# Mutating a nanobody against an ESAT-6-like protein

The starting design is a nanobody that sits against the helices of an ESAT-6-like protein from Eubacteriales. Nothing here has been assayed: the structures and all effects on binding are model predictions.

Target sequence: MSAFSVTASQLRKKAEDLTNLNSRLKNEIGTLEGYENQLASMWEGQAQAAFRNAFNNDKGQMNAFATAIDQYVTALLNIAAKYEQAEQKNQEIASSRTYK

Starting nanobody: QVQLQESGGGLVQAGGSLRLSCAASGTTVSDYTMGWYRQAPGKEREFVATIFRGGAINYADSVKGRFTISRDNAKNTVYLQMNSLKPEDTAVYYCAVLDEDDPGRSYWGQGTQVTVSS

Structure prediction before any mutation:
């Protein structure tokens, strides 16, 4: 077992973990929006508008964070694929050096 | 023995659609992470889309909103629906099975050519 092979597996496992957590985050953002709508219906006028505007700004920031996490997952998957290809080549070289 | 057979590539006009299929044998697609990668001439192979064995999905930014990965467990097949195709999508597309329990055992198909004309 080489360091490249172990590293690729660890990167893919972390990419999966991050994707699962990010999916839960996106779901919770939707749940929060539902609660915000219920709370905002309890007010009228300028106070309601201010509450909705503050929440919409915060939601935009949470969505941007979720997008950045997805991009990080993509980078991990590209790196893992490159390490995996390098490991397969190293295993071929090692096999050709061992004669039986 | 794991074998992956891609199909569905071809020549299509910009703005058109194609659906790629990856039929697997010797493995079960729901037990592993399945992915699509592509390689244009003179470029490195790049990630396109993945469906993790737990069902979570991730896409490269360049295809998000246009491509959809899915799997049909009854047919043991993974699909890539490609809509709103651009000349930049021209590449050989590869299907992969990524074994998280045995890191030395990833399997790749032979690839299918997608050519998008302007």
């Amino acid at each position: 077992m080489s360091a490249f092979s172990v590293t690729a597996s660890q990167l893919r496992k972390k990419a999966e973990d991050l994707t699962n957590l990010n999916s839960r985050l996106k779901n919770e953002i939707g749940t929060l929006e539902g609660y915000e709508n219920q709370l905002a219906s309890m007010w009228e006028g300028q106070a309601q508008a201010a509450f909705r505007n503050a929440f919409n700004n915060d939601k935009g920031q949470m969505n941007a964070f979720a997008t950045a996490i997805d991009q990080y997952v993509t980078a991990l998957l590209n790196i893992a694929a490159k390490y995996e290809q390098a490991e397969q080549k190293n295993q071929e070289i090692a096999s050709s050096r061992t004669y039986k | 023995q794991v074998q992956l057979q891609e199909s569905g590539g071809g020549l299509v006009q910009a703005g058109g659609s194609l659906r790629l299929s990856c039929a697997a044998s010797g493995t079960t697609v729901s037990d592993y992470t399945m992915g699509w990668y592509r390689q244009a001439p003179g470029k490195e192979r790049e990630f396109v889309a993945t469906i993790f064995r737990g069902g979570a999905i991730n896409y490269a930014d360049s295809v998000k909103g246009r491509f959809t990965i899915s799997r049909d467990n009854a047919k043991n097949t993974v699909y890539l629906q490609m809509n709103s195709l651009k000349p930049e999508d021209t590449a050989v597309y590869y299907c992969a099975v990524l074994d998280e329990d045995d890191p030395g055992r990833s399997y790749w198909g032979q690839g299918t050519q997608v050519t998008v004309s302007s």

Residues are numbered sequentially along each chain, not by an antibody scheme. In the binder's CDR2, Phe52 rests on target Ala15, Glu16, Thr19 and Leu77, and Asn58 on Val73. In CDR3, Leu98 meets target Arg12, Pro103 meets Ser5, and Glu100 lies near the similarly charged Glu16. The framework joins in, with Tyr37 on target Ala81, Phe47 on Thr74 and Leu77, and Glu44 paired with Lys82.

Each step mutates the binder's parent sequence, meaning the best design so far, and is compared with it.

Step 1. Predicted affinity with Gly54 to Trp, Ala56 to Val and Gly104 to Phe: severely compromised. Gly54 and Ala56 only graze the target, and Gly104 has no stable contact. The variant cannot be placed reliably, perhaps because of the added bulk, though no single mutation can be blamed.

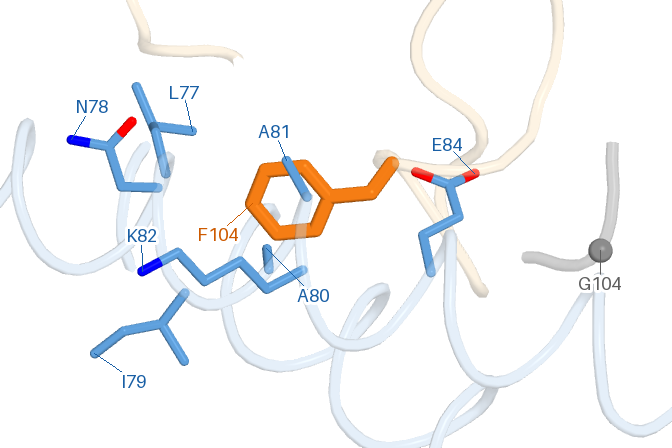
Gly104 to Phe, overlaid on the parent's pose near target Leu77, Ala81 and Glu84, with the old side chain gray, the new one orange and target residues blue. Here and below, any dashes link polar atoms that lie close in one sampled model; the text follows the consensus of the predictions, so the two can differ.

Step 2. The Phe52 to Leu variant loses much of its predicted affinity. No dependable pose remains. Leucine is still hydrophobic, so the patch formed by target Ala15, Glu16, Thr19 and Leu77 probably needs the ring's broad, flat face.

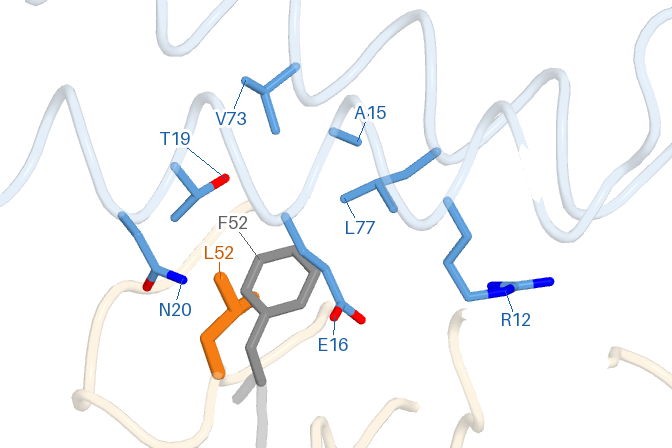
Phe52 to Leu, with target Ala15, Glu16, Thr19 and Leu77.

Step 3. As a result of Ile57 to Phe, modelled affinity decreases sharply. This CDR2 residue only brushes target Thr19, so its contacts do not explain why the pose becomes uncertain.

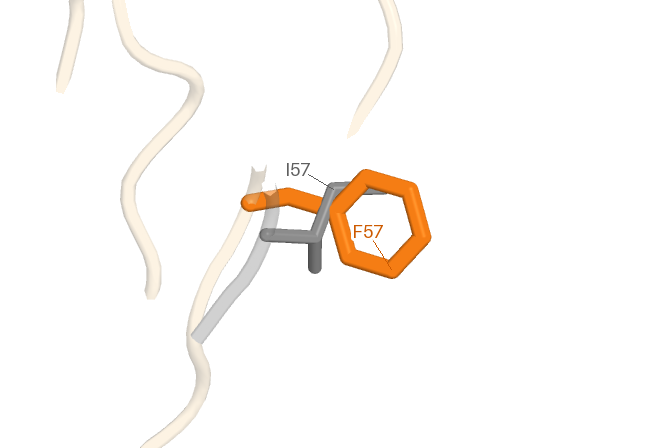
Ile57 to Phe, with no target residue near enough to show.

Step 4. Combining Thr50 to Ser, Tyr59 to Trp and Leu98 to Asp is predicted to disfavor binding. The first two positions hardly reach the target, while Leu98 lies against target Arg12. Aspartate might seem a natural partner for arginine, but the variant finds no convincing pose.

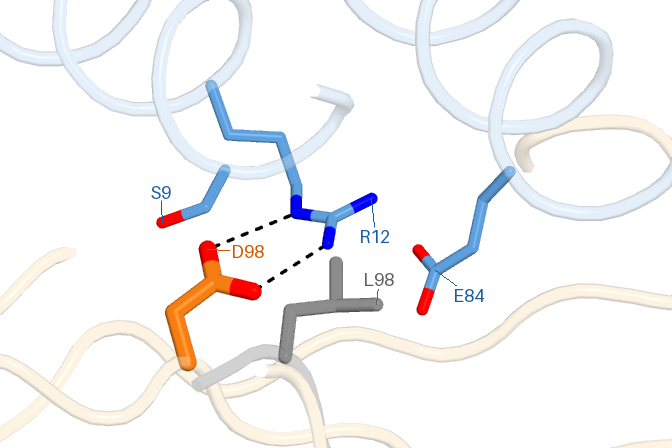
Leu98 to Asp, with target Ser9, Arg12 and Glu84.

Step 5. Predicted affinity with Ser106 to Leu: compromised. This CDR3 serine skims target Arg12, Glu84 and Gln88. The variant's placement is uncertain, possibly because leucine is too large for the space.

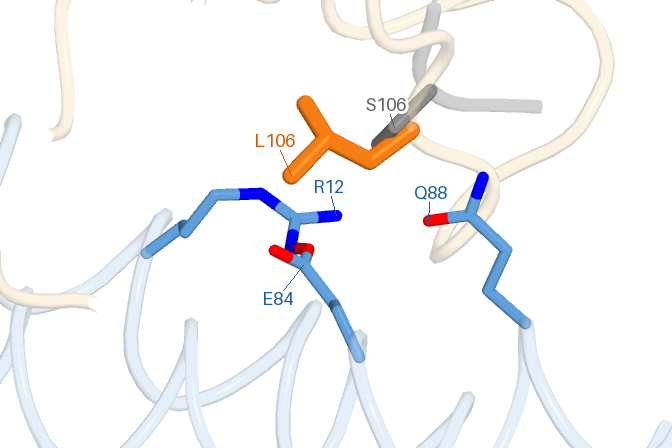
Ser106 to Leu, with target Arg12, Glu84 and Gln88.

Step 6. The variant with Asn58 to Phe and Ser106 to Ala gains a great deal of predicted affinity. Where Asn58 met only target Val73, Phe58 spreads across Thr19, Asp70, Val73, Thr74 and Leu77, and Ala106 settles against Glu84. Binder Tyr37 gains hydrogen bonds to target Arg12 and the Leu77 backbone, while Phe47 leaves Thr74. A ring covering a largely nonpolar patch is a plausible explanation, although the two mutations are not separated. This becomes the parent sequence.

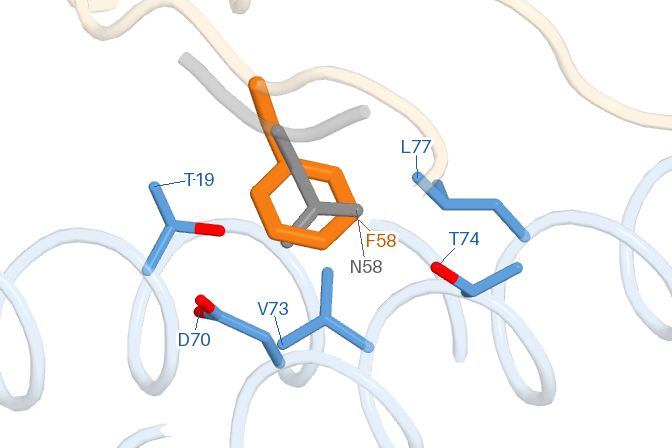
Asn58 to Phe, with target Thr19, Asp70, Val73, Thr74 and Leu77.

Step 7. With Phe52 to Tyr and Arg53 to Asp, computed affinity falls steeply. No reliable pose emerges. Tyrosine brings a hydroxyl to the patch around target Ala15 and Leu77, and aspartate puts negative charge near Glu16; either could be costly.

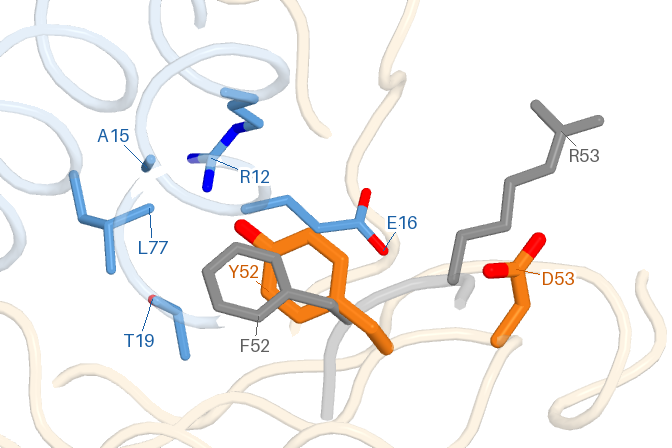
Phe52 to Tyr and Arg53 to Asp, overlaid on the parent's pose beside target Ala15, Glu16, Thr19 and Leu77.

Step 8. Gly104 to His in CDR3 has a roughly neutral influence on predicted binding. The glycine lightly touches target Ser5, Ala8, Ser9, Glu84 and Glu87, and histidine rests on Glu87. There seems to be room but little to gain, and the parent stays.

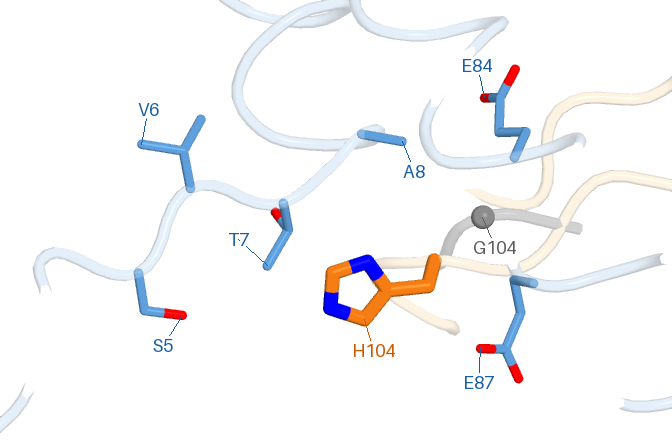
Gly104 to His, with target Ser5, Ala8, Glu84 and Glu87.

Step 9. Predicted affinity with Phe52 to Gln and Arg105 to Gly: badly compromised. This removes both the ring on target Ala15 and Leu77 and the arginine that hydrogen-bonds to Gln91. Either loss could explain why the variant has no trustworthy pose.

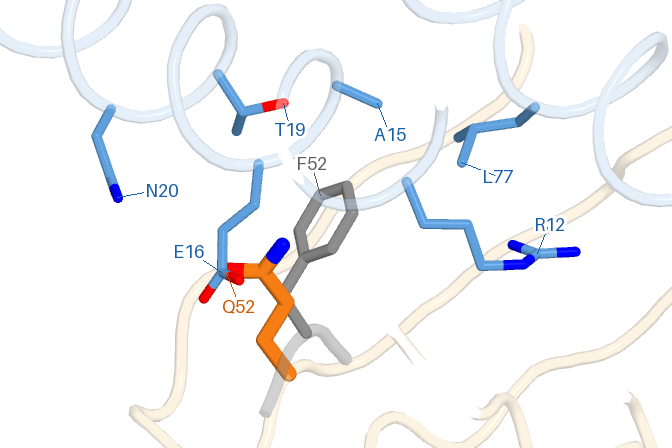
Phe52 to Gln, overlaid on the parent's pose beside target Ala15, Glu16, Thr19 and Leu77.

Step 10. The variant with Phe58 to Asn and Arg105 to Leu loses predicted affinity heavily. Its pose is unresolved. That fits a need for the ring over target Val73 and Leu77, but Arg105, the partner of target Gln91, is also replaced.

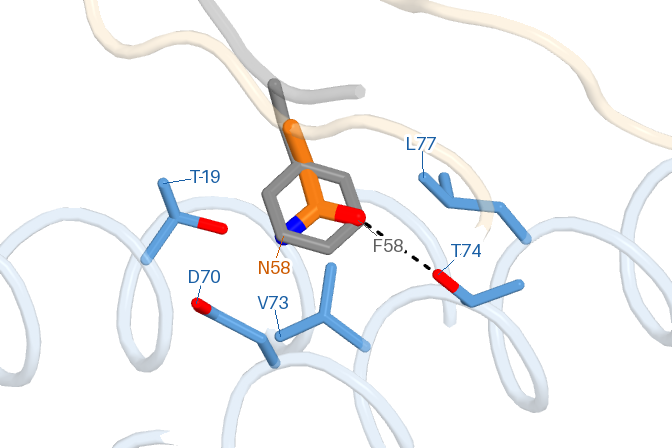
Phe58 to Asn, with target Thr19, Asp70, Val73, Thr74 and Leu77.

Step 11. As a result of Arg53 to Tyr, Pro103 to Ile and Gly104 to Met, modelled affinity decreases. Pro103 rests on target Met1 and makes a backbone hydrogen bond to Ser5, whereas isoleucine holds no lasting contact. Met104 reaches target Thr7, Tyr53 still only grazes Glu16, and binder Glu100 loses its backbone bond to Ser9. Losing the rigid proline may loosen CDR3.

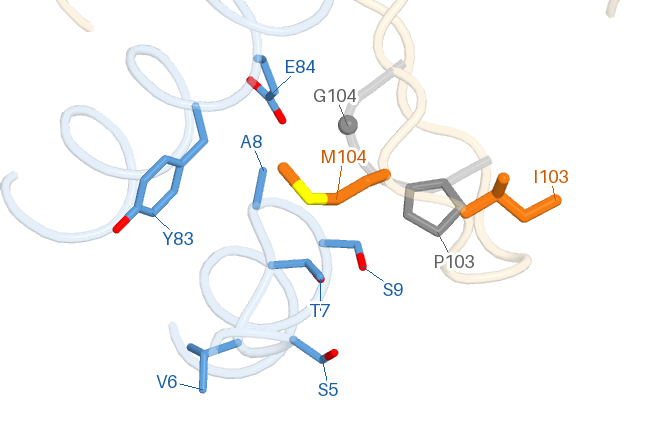
Pro103 to Ile and Gly104 to Met, with target Ser5, Thr7 and Ser9.

Step 12. Leu98 to Tyr in CDR3 is predicted to favor binding. Leucine meets only target Arg12, while tyrosine spans Arg12 and Glu84, probably because a flat ring lies well against these long side chains. Binder Glu100 now forms a salt bridge with Arg12, clear of Glu16, and Tyr37 gives up its Arg12 hydrogen bond but packs against Leu77. The mutation is carried forward.

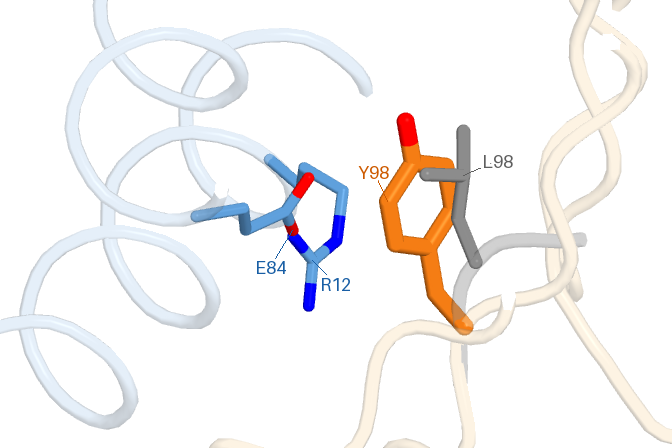
Leu98 to Tyr, with target Arg12 and Glu84.

Step 13. Predicted affinity with Met34 to Thr, Tyr98 to Trp and Glu100 to Leu: improved. Trp98 keeps the packing on target Arg12 and Glu84 and adds a hydrogen bond to Glu84. Leu100 trades glutamate's salt bridge and hydrogen bond for packing on target Ser9, Arg12 and Lys13, plus a backbone bond to Lys13. Binder Tyr37 regains its bond to Arg12, and position 34 in CDR1 stays off the interface. The credit cannot be divided, and all three enter the parent sequence.

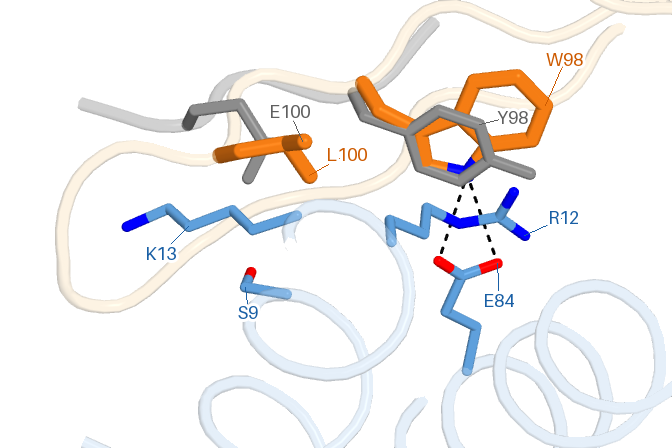
Tyr98 to Trp and Glu100 to Leu, with target Ser9, Arg12, Lys13 and Glu84.

Step 14. The variant with Phe52 to Tyr, Ile57 to Val and Ala106 to Thr loses predicted affinity. Tyr52 hydrogen-bonds to target Thr19 but lets go of Ala15 and Leu77. Thr106 adds a bond to Arg12, Val57 drops out of contact, and binder Gly54 loses its backbone bond to Glu16. The new polar contacts apparently do not repay what is lost.

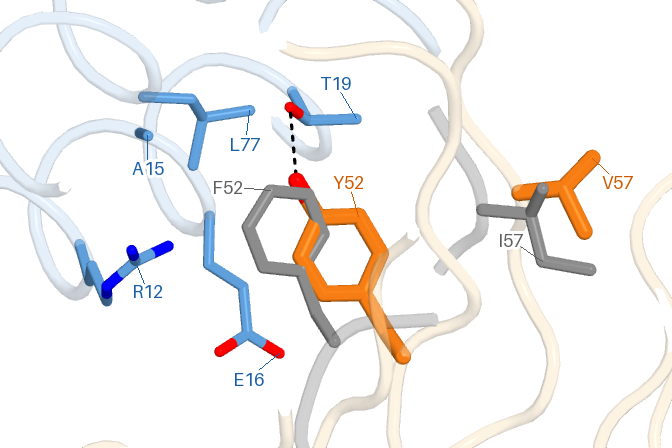
Phe52 to Tyr and Ile57 to Val, with target Ala15, Glu16, Thr19 and Leu77.

Step 15. As a result of Gly55 to Leu, computed affinity drops sharply. The glycine's faint contact with target Glu16 does not account for the loss of a reliable pose. CDR2 may need a backbone shape that glycine adopts more easily.

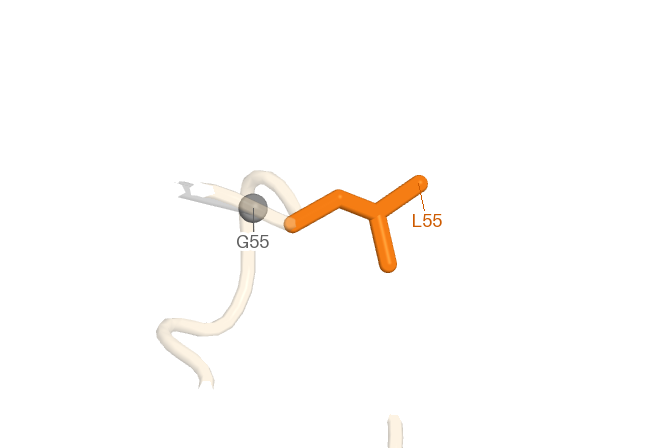
Gly55 to Leu, overlaid on the parent's pose, with no target residue in range.

Step 16. Pairing Phe52 to Gln with Ile57 to Asp is predicted to strongly disfavor binding. Both hydrophobic CDR2 residues near target Thr19 turn polar, and the variant cannot be positioned with confidence. Phe52 has more contact to lose, but either mutation may contribute.

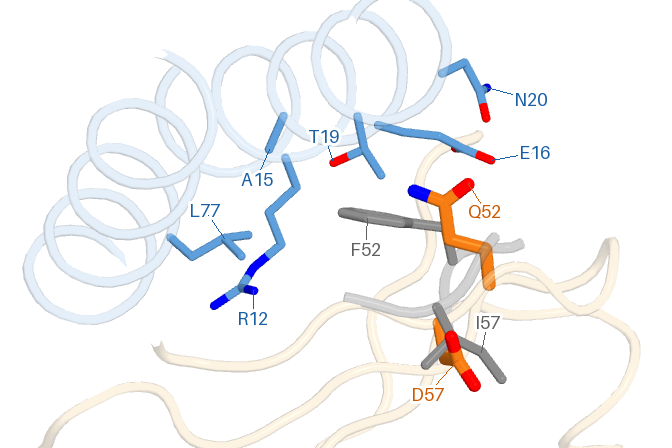
Phe52 to Gln and Ile57 to Asp, overlaid on the parent's pose near target Ala15, Glu16, Thr19 and Leu77.

Step 17. Predicted affinity with Trp98 to Asp: severely compromised. Aspartate forms a salt bridge with target Arg12 and a hydrogen bond to Ser9, but the ring's packing on Arg12 and Glu84 is gone. Binder Tyr37 also loses its hold on Arg12 and Leu77. Covering this site seems to matter more than matching its arginine's charge.

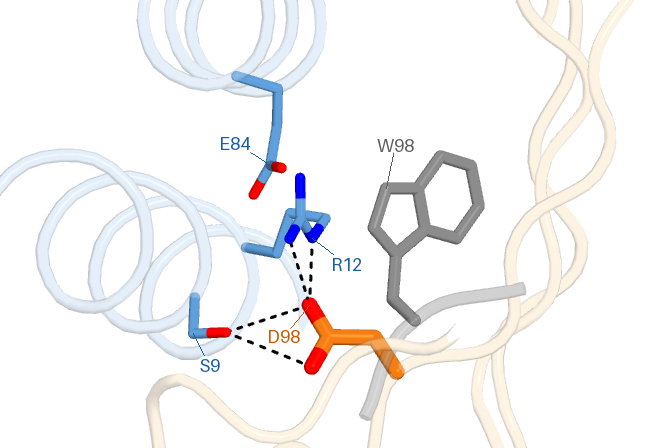
Trp98 to Asp, with target Ser9, Arg12 and Glu84.

Step 18. The variant with Ile57 to Val and Tyr59 to Pro loses much of its modelled affinity. Neither new residue holds a target contact, yet binder Phe52 comes off target Ala15 and Leu77, and Gly54 loses its bond to Glu16. The effect looks indirect, perhaps through a distorted CDR2 strand.

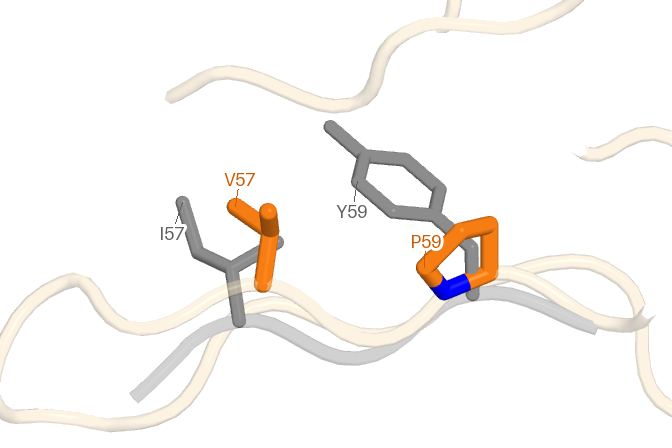
Ile57 to Val and Tyr59 to Pro, with no target residue close enough to draw.

Step 19. As a result of Gly54 to Leu, predicted affinity decreases steeply. The glycine's backbone bond to target Glu16 gives way to a glancing contact with Asn20, and the binder shifts. Its Tyr37 leaves target Leu77 and its Phe58 leaves Thr74, while Phe52 reaches Val73. The parent's pose may have no room for a side chain here.

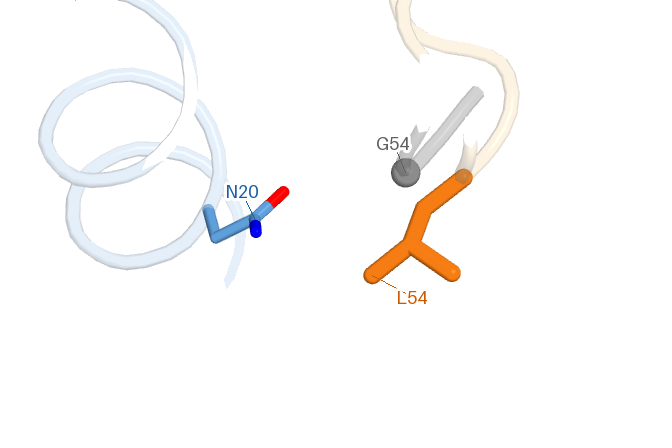
Gly54 to Leu near target Asn20, with the parent overlaid on the variant's pose.

The best design is the one from step 13, carrying Met34 to Thr, Asn58 to Phe, Leu98 to Trp, Glu100 to Leu and Ser106 to Ala. It is predicted to bind far better than the start, with a confidently modelled interface.

Final nanobody: QVQLQESGGGLVQAGGSLRLSCAASGTTVSDYTTGWYRQAPGKEREFVATIFRGGAIFYADSVKGRFTISRDNAKNTVYLQMNSLKPEDTAVYYCAVWDLDDPGRAYWGQGTQVTVSS

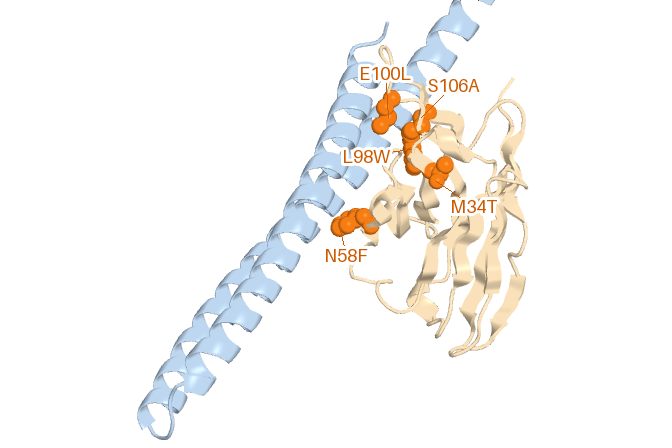
The final complex, with the target pale blue, the binder pale orange and the mutated side chains as orange spheres.

What does this target want? The predictions favor aromatic rings over its helices: binder Phe52 on target Ala15 and Leu77, Phe58 on the patch around Val73, and tyrosine or tryptophan at 98 across Arg12 and Glu84. Binder Tyr37 and Phe47 support them around target Leu77. Leu100 and a small Ala106 also fit, though both arrived alongside other mutations.

The predictions also favor keeping glycine at 54 and 55 and isoleucine at 57, despite their light contact, and more tentatively Pro103 and Arg105. Avoid added bulk at 54, 55, 57 and 106, and avoid trading ring packing for a hydrogen bond or salt bridge, even where the charges look well matched.